The target is a valyl-tRNA synthetase from Bacteroidia, possibly a single domain of it.

Target sequence: MIKHIVMFKLIDFPSAEEKLAKMQEIKERLEALKEKIDYLRAIRVDFNVNPVESWDLILTTELDSLEDVARYAAHPDHVAVSKEVIAAVKADRACVDYSF

Starting antibody Fv: VH: EVQLQQSGPELVQPGASVKISCKTSGYIFILYEIHWVKQSHGKSLEWIGGIDNMDGFISYKQSFKDKATLTVDKSSSTAYMELNSLTSEDSAVYYCATNNGVYWGQGTLVTVSA VL: DILLTQSPAILSVSPGERVSFSCRASQSVGNRLHWFQQRINGSPRLLIEYANQRASGIPSRFSGSGSGTDFTLTINSVESEDIADYYCQQRNNLPRTFGSGTKLEIK

Predicted complex (target, then binder):
């Protein structure tokens, strides 16, 4: 099993309210992929609450293998979420993949 | 092992275009971004833009928006940068790199003859 | 655009000396400041990421410090192989920007 973890930092927003609304949209659209991608074992998005850290949200997914991580990344529904909701507001990304 | 292999040097005339390739291996291409950097002879590094290999989303530095075109070919794990309407100011070494800066291509020298 | 000011432009030191490179950002970049080494005819090589995290395979004589606007790269005992140009880069804001560089010379 692979835990695929991605952190995102978003661009600056005009207000905290607008940033939170976008973060909530990202969470909803990514988590909806669970119902569309049958080999995606788990998915959740959580928000950073530690003001000292500059990352805004964390995406945690579980897949059977790195091959399935690549399949997930290339999946049309995942690409659509990334393109429509995340890409324009993403300022930084970090990733770790580990076996469990 | 991770490798970013760029296409060879280009000697071109003003007004021409050039397309530089960055062939990657040793990692899952679609999971990452490729960023392009210009270095004029003896000068600092200048970020041109980046392309997300998954969704094709492109960020350009504003000064390069009309100069550079970034593309990817997922099937060959290759990123491309095309520079148009070349002038002597475009003579430089151009690098591709992964988004985190850990892996860099060897650089492609572009020389625009007067 | 976030301007990164590196000083001095040239550092000239003897082998074994401690040397520090300065990078100042025109506005806060948090910890999203990275350091690169570039030897003559070479590609940039990542030394330090996120202000103070040594990249894999980088010798322990390299260290980074700072946050916000003021950052320092330190080589605690310079070796001849450290002859290179050193650049800071921020990735907090688009466009990504690099400093003007500091050239390290060994006497």
């Amino acid at each position: 099993m692979i835990k695929h973890i991605v952190m995102f930092k978003l661009i600056d927003f005009p207000s905290a309210e607008e940033k939170l609304a976008k973060m909530q949209e990202i969470k909803e659209r990514l988590e909806a992929l669970k119902e569309k991608i049958d080999y995606l074992r788990a998915i959740r998005v959580d928000f950073n609450v530690n003001p000292v850290e500059s990352w805004d949200l964390i995406l945690t997914t579980e897949l059977d293998s790195l091959e399935d991580v690549a399949r997930y990344a290339a999946h049309p529904d995942h690409v659509a979420v990334s393109k429509e909701v995340i890409a324009a507001v993403k300022a930084d990304r970090a990733c770790v993949d580990y076996s469990f | 092992e991770v490798q970013l292999q760029q296409s060879g040097p280009e000697l071109v005339q003003p007004g021409a275009s050039v397309k530089i390739s960055c062939k990657t291996s040793g990692y899952i291409f679609i999971l990452y971004e490729i960023h392009w950097v210009k270095q004029s002879h003896g000068k600092s590094l200048e970020w041109i833009g980046g392309i997300d290999n998954m969704d094709g989303f492109i960020s350009y530095k504003q000064s390069f928006k009309d100069k550079a075109t970034l593309t990817v070919d997922k099937s060959s794990s290759t990123a491309y940068m095309e520079l148009n309407s070349l002038t002597s100011e475009d003579s430089a070494v151009y690098y591709c790199a992964t988004n985190n800066g850990v892996y860099w291509g060897q650089g492609t020298l572009v020389t625009v003859s007067a | 655009d976030i301007l990164l000011t590196q000083s001095p432009a040239i550092l000239s030191v003897s082998p074994g000396e401690r040397v520090s490179f300065s990078c100042r950002a025109s506005q806060s970049v948090g910890n999203r400041l990275h350091w690169f080494q570039q030897r003559i005819n070479g590609s940039p090589r990542l030394l330090i990421e996120y202000a103070n995290q040594r990249a894999s395979g980088i010798p322990s004589r390299f260290s980074g410090s700072g946050s916000g606007t003021d950052f320092t790269l330190t080589i605690n005992s310079v070796e001849s192989e450290d002859i290179a140009d050193y650049y800071c880069q921020q990735r907090n804001n688009l466009p990504r920007t690099f400093g003007s560089g500091t050239k390290l010379e060994i006497k």

The site spans a helical patch from Ala70 to Lys83, the stretch from Ala87 to Arg93, the Lys9 to Asp12 segment, and a loop carrying Ser54 and Trp55. Antibody residues are marked VH or VL and numbered sequentially along each chain; unmarked residues belong to the target. All structures and changes in binding come from computation, not measurement. The template is the best design so far.

## Round 1

VL Arg91 to Gln with VL Asn92 to Leu is predicted to be strongly destabilizing for binding. In the template, VL Arg91 only grazes Ala91, while the VL Asn92 backbone hydrogen-bonds to Lys9. The variant cannot be placed reliably, leaving the cause open.

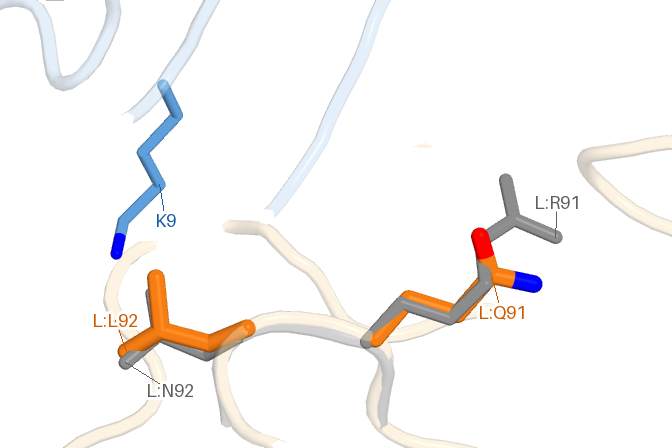
VL Arg91 to Gln and VL Asn92 to Leu on the earlier pose near Lys9, with old side chains gray, new ones orange and target residues blue. In every panel, a dashed line is a polar contact in that particular model; some don't hold up in repeat predictions, and the text doesn't count them.

## Round 2

VL Asn31 to Tyr with VL Arg32 to Asn is modelled as sharply affinity-lowering. VL Arg32 lies against Lys9 and Trp55, hydrogen-bonds to Ser54 and forms a salt bridge with Asp92. No dependable pose emerges; asparagine may be too short to replace it, or tyrosine too bulky beside Ser54.

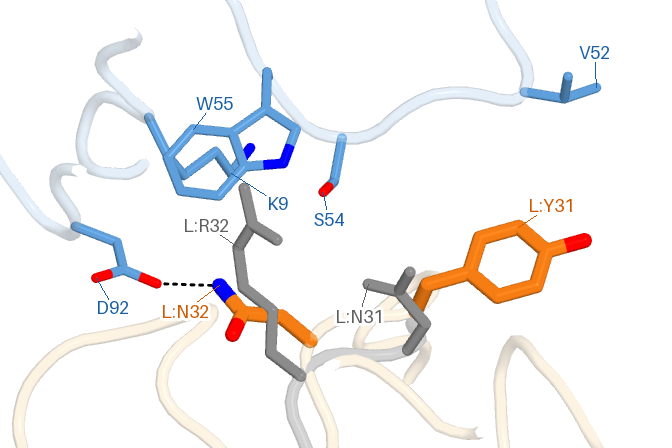
VL Asn31 to Tyr and VL Arg32 to Asn, with Lys9, Ser54, Trp55 and Asp92.

## Round 3

VH Phe57 to Asn with VL Tyr50 to Met has little effect on predicted binding, and the template stays. VH Asn57 keeps Ala87 but loses Ala88, while VL Met50 gives up Trp55 packing and the Asp92 hydrogen bond. New contacts, including VH Met54 against Val79 and Ser82, may compensate.

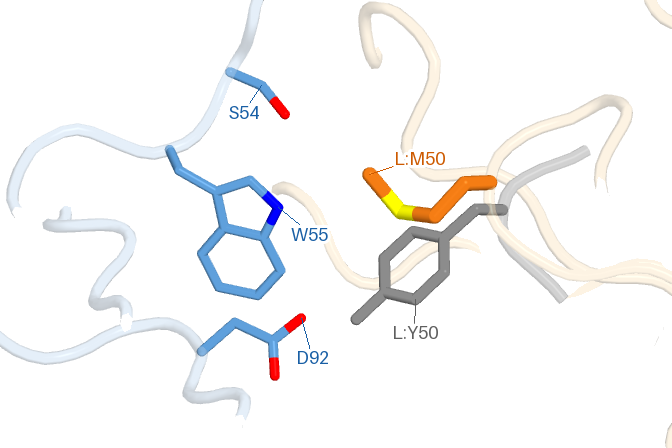
VL Tyr50 to Met, with Ser54, Trp55 and Asp92.

## Round 4

The variant with VH Phe57 to Pro and VL Arg32 to Lys is expected to bind far worse. Its placement is uncertain. Proline may distort the loop covering Ala87 and Ala88, and lysine keeps arginine's charge without its flat, hydrogen-bonding head.

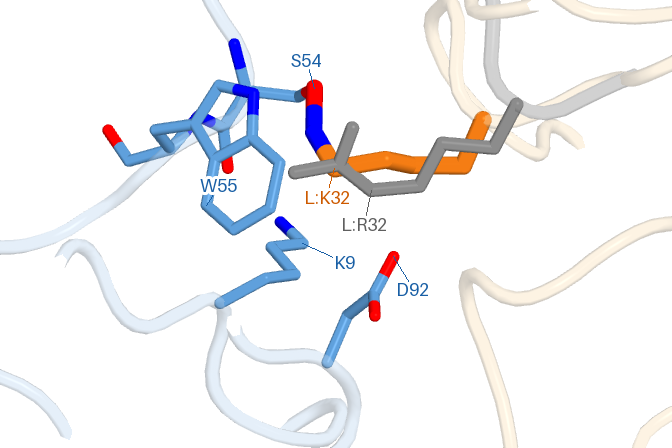
VL Arg32 to Lys, with Lys9, Ser54, Trp55 and Asp92.

## Round 5

For VH Leu31 to Phe with VH Met54 to Val, the computed verdict is strongly destabilizing. The template residues touch Val69 and the Ala73/His78 surface, respectively. Without a trustworthy pose, crowding by the ring and valine's shorter reach are only possibilities.

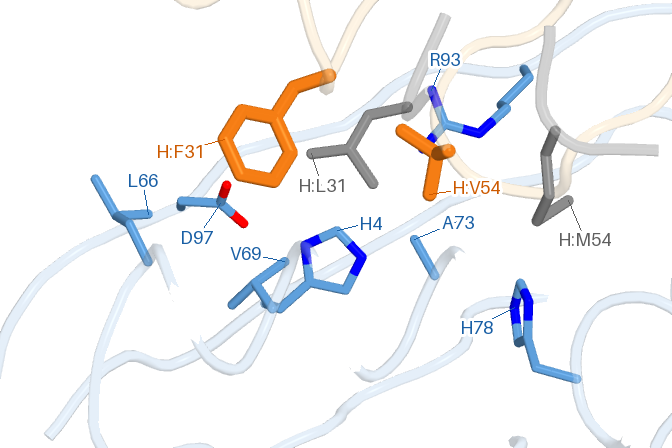
VH Leu31 to Phe and VH Met54 to Val, with Val69, Ala73, His78 and Arg93.

## Round 6

VH Phe57 to His with VH Asn99 to Phe is modelled as roughly affinity-preserving and is not kept. VH His57 holds Ala87 but not Ala88, and VH Phe99 finds no lasting partner where asparagine brushed Arg93. Both lost contacts appear dispensable.

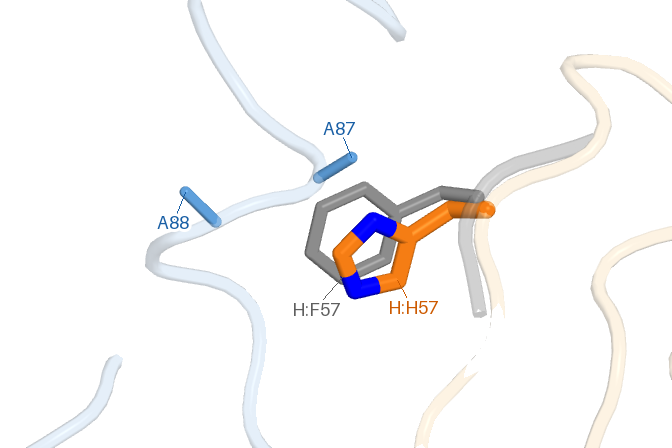
VH Phe57 to His, with Ala87 and Ala88.

## Round 7

VL Asn31 to Ile with VL Arg32 to His improves predicted binding and becomes the template. VL Ile31 hydrogen-bonds to Ser54 through its backbone. VL His32 still rests on Lys9 and Trp55, though arginine's bonds to Ser54 and Asp92 are gone. A mostly neutral ring may relieve repulsion from Lys9 while preserving the packing. Elsewhere, VL Gln27 gains a hydrogen bond to Asp12.

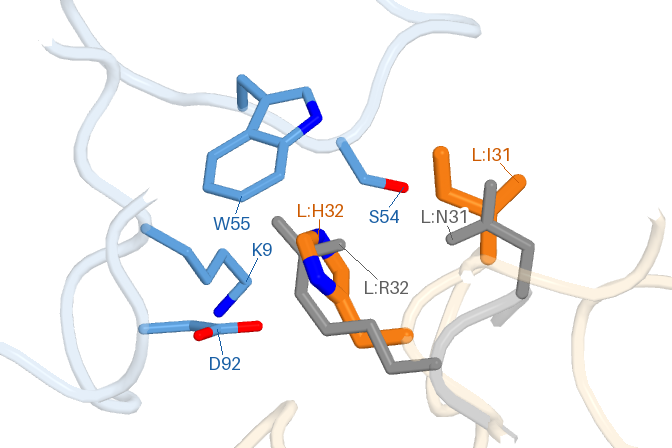
VL Asn31 to Ile and VL Arg32 to His, with Lys9, Ser54, Trp55 and Asp92.

## Round 8

The variant with VH Met54 to Gly and VL His32 to Arg is expected to bind far worse. It has no convincing pose. Glycine removes a side chain spanning Ala73, His78, Val79 and Ser82, and arginine restores positive charge near Lys9; either could contribute.

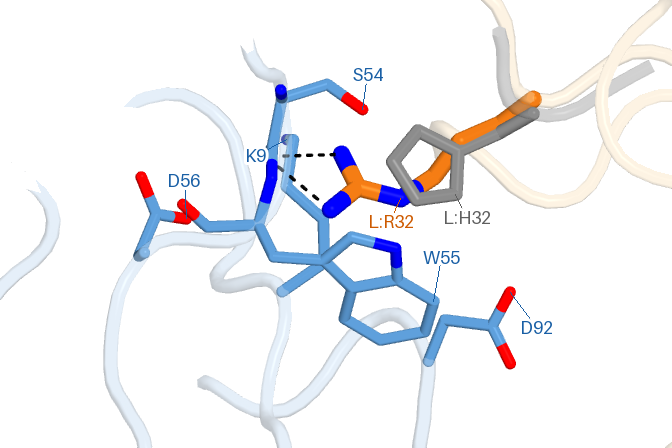
VL His32 to Arg, with Lys9, Ser54, Trp55 and Asp92.

## Round 9

VH Phe57 to Tyr with VL Asn92 to Leu is predicted to destabilize binding greatly. VL Asn92 now bonds to Lys9 through both backbone and side chain, and leucine cannot supply the latter. With the complex unresolved, tyrosine's added hydroxyl also remains a suspect.

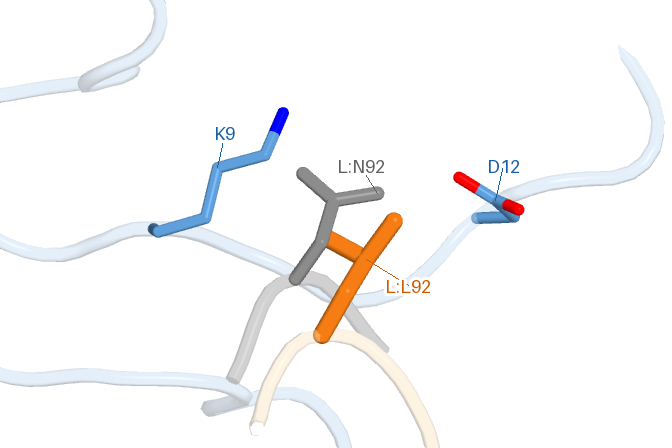
VL Asn92 to Leu, with Lys9 and Asp12.

## Round 10

VH Phe57 to Val with VL Asn93 to Gln is computed to be affinity-lowering. VL Asn93 hydrogen-bonds to the backbone and side chain of Asp12, whereas the longer glutamine hardly engages it, suggesting that reach matters. VH Val57 trades Ala88 for Lys83, and VL Leu94 loses Ile11.

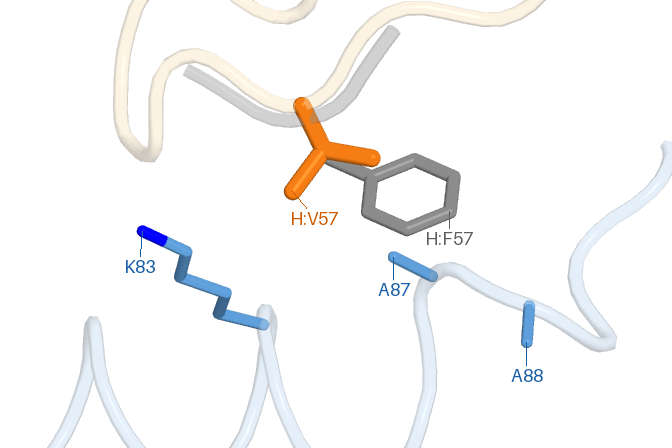
VH Phe57 to Val, with Lys83, Ala87 and Ala88.

## Round 11

VH Asp52 to Glu with VL Asn93 to Phe greatly weakens predicted binding. No reliable pose results. Phenylalanine cannot reproduce asparagine's hydrogen bonds to Asp12, and the longer acid may fit poorly where VH Asp52 pairs with Lys90.

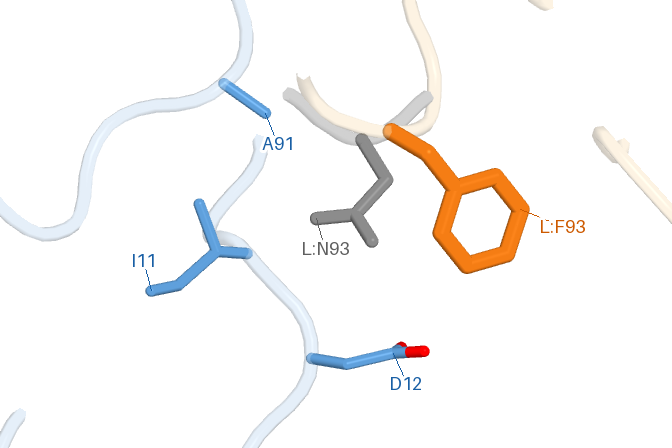
VL Asn93 to Phe, with Ile11, Asp12 and Ala91.

## Round 12

The variant with VH Asn99 to Gln and VL Arg91 to Gln is expected to bind better and becomes the template. VL Gln91 replaces a salt bridge to Asp92 with a hydrogen bond, while VL His32 and VL Tyr50 gain contacts there. This closer fit may outweigh hydrogen bonds lost at Lys9 and Asp12. VH Gln99 still only skims Arg93, but neither mutation is tested alone.

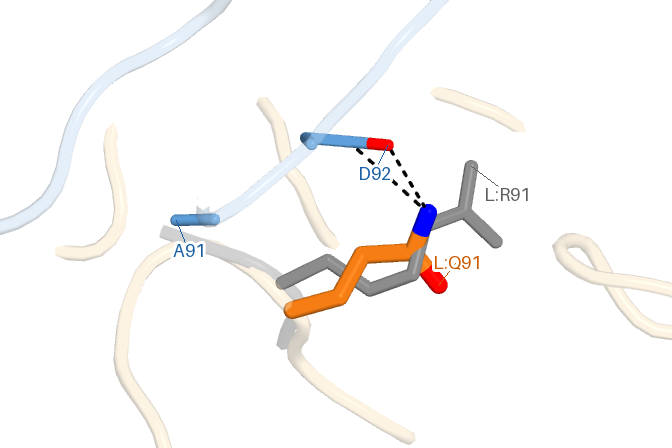
VL Arg91 to Gln, with Ala91 and Asp92.

## Round 13

For VH Asp52 to Pro with VL Ile31 to Gly, the predicted verdict is strongly destabilizing. The mutations remove an acid paired with Lys90 and a side chain lightly touching Ser54 and Trp55. Both could alter loop shape, though no firm pose shows this.

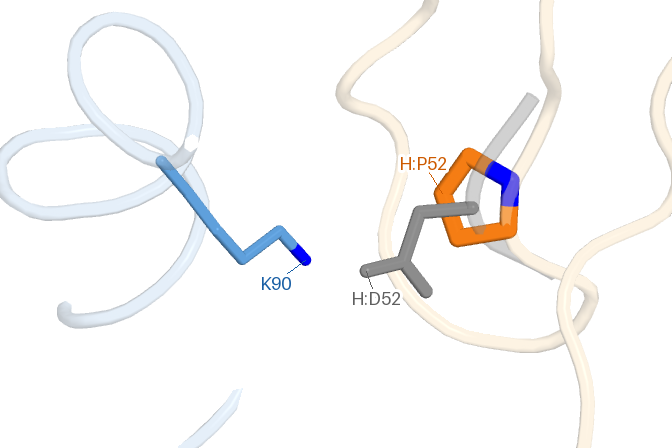
VH Asp52 to Pro on the earlier pose, with Lys90.

## Round 14

VH Leu31 to Gln with VH Asp52 to Ser is modelled as affinity-enhancing and becomes the template. Leucine's faint contacts and aspartate's salt bridge to Lys90 disappear, and neither replacement touches the target steadily, so local contacts do not explain the gain. A shift in pose may: VH Phe57 meets Lys90, VL Gln27 regains Asp12 and the VL Asn92 backbone regains Lys9, while VH loses packing at Ala74, His78 and Lys83.

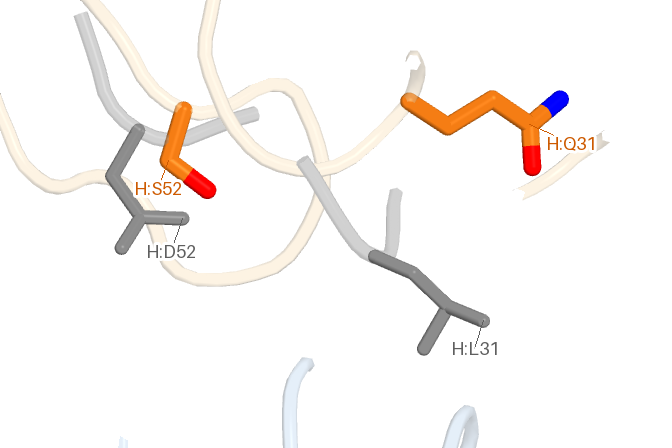
VH Leu31 to Gln and VH Asp52 to Ser, with the earlier binder laid onto the variant's pose.

## Round 15

VL Gln91 to Met with VL Asn92 to Leu severely weakens predicted binding. The template's amides hydrogen-bond to Asp92 and Lys9, respectively. The variant has no settled pose, but hydrophobic replacements would plausibly leave these charged groups less well satisfied.

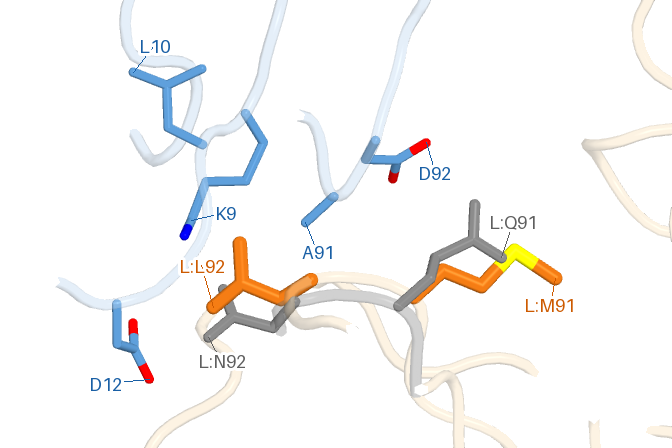
VL Gln91 to Met and VL Asn92 to Leu on the earlier pose, with Lys9, Asp12 and Asp92.

## Round 16

The variant with VH Glu33 to Asp and VH Gln99 to Glu is expected to bind worse. VH Asp33 keeps the Lys90 salt bridge, but VH Phe57 slips off that lysine. VH Glu99 loses the hydrogen bond that glutamine now makes to the Arg93 backbone, perhaps because a carboxylate cannot donate one.

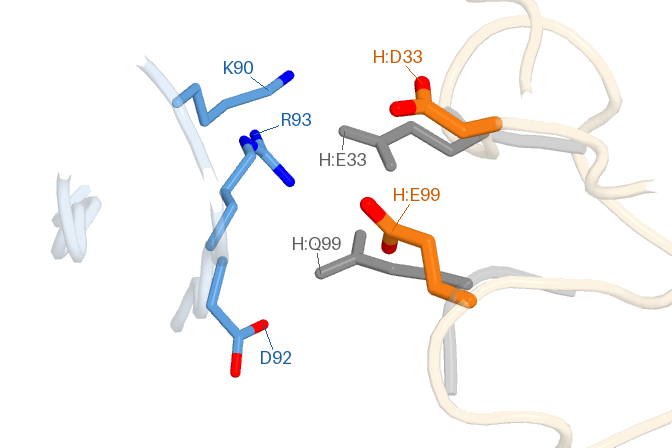
VH Glu33 to Asp and VH Gln99 to Glu, with Lys90, Asp92 and Arg93.

## Round 17

VH Ser59 to Gly with VL Asn93 to Glu is computed to be strongly destabilizing. VH Ser59 has no consistent contact, whereas VL Asn93 sits against Ile11 and Asp12 and bonds to the latter's backbone. The pose is uncertain; glutamate may repel Asp12, and glycine may loosen the VH loop.

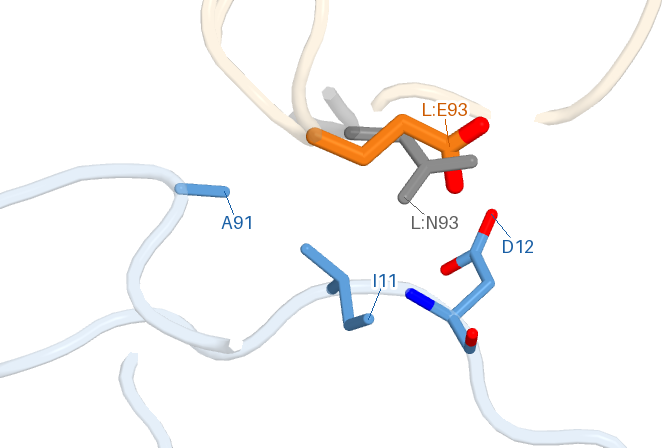
VL Asn93 to Glu on the earlier pose, with Ile11, Asp12 and Ala91.

## What the predictions favor

The best design is the round 14 template, predicted to bind far better than the start, with a confidently modelled interface. It carries VH Gln31, VH Ser52, VH Gln99, VL Ile31, VL His32 and VL Gln91.

Final design: VH: EVQLQQSGPELVQPGASVKISCKTSGYIFIQYEIHWVKQSHGKSLEWIGGISNMDGFISYKQSFKDKATLTVDKSSSTAYMELNSLTSEDSAVYYCATQNGVYWGQGTLVTVSA VL: DILLTQSPAILSVSPGERVSFSCRASQSVGIHLHWFQQRINGSPRLLIEYANQRASGIPSRFSGSGSGTDFTLTINSVESEDIADYYCQQQNNLPRTFGSGTKLEIK

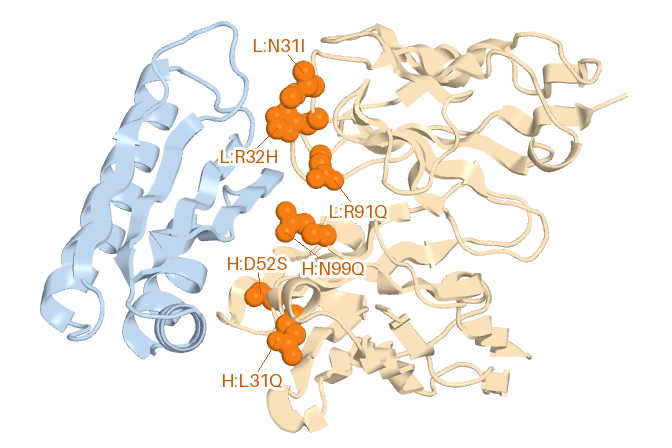
The whole final complex, with the target pale blue, the binder pale orange and mutated side chains as orange spheres.

The predictions favor neutral hydrogen-bonding side chains around Asp92: VL Gln91, plus the rings of VL His32 and VL Tyr50, which also cover Trp55. Short amides suit VL Asn92 at Lys9 and VL Asn93 at Asp12, supported by VL Gln27 at Asp12 and hydrophobic VL Leu94 on Ile11 and Ala91.

On the other chain, they favor an acid at VH position 33 for Lys90, an amide at VH position 99 for the Arg93 backbone, and flexible, hydrophobic VH Met54 against Ala70 and Ala73. VH Phe57 covers Ala87 and Lys90, although asparagine and histidine are tolerated in the starting design. A second acid for Lys90 appears unnecessary, since small, polar VH Ser52 serves.

Mutations come in pairs throughout, so individual preferences remain inferences. The predictions disfavor leucine at VL position 92, larger residues at VL position 93, shortening VH Met54, and introducing proline or glycine into these loops, and they lean against positive charge beside Lys9.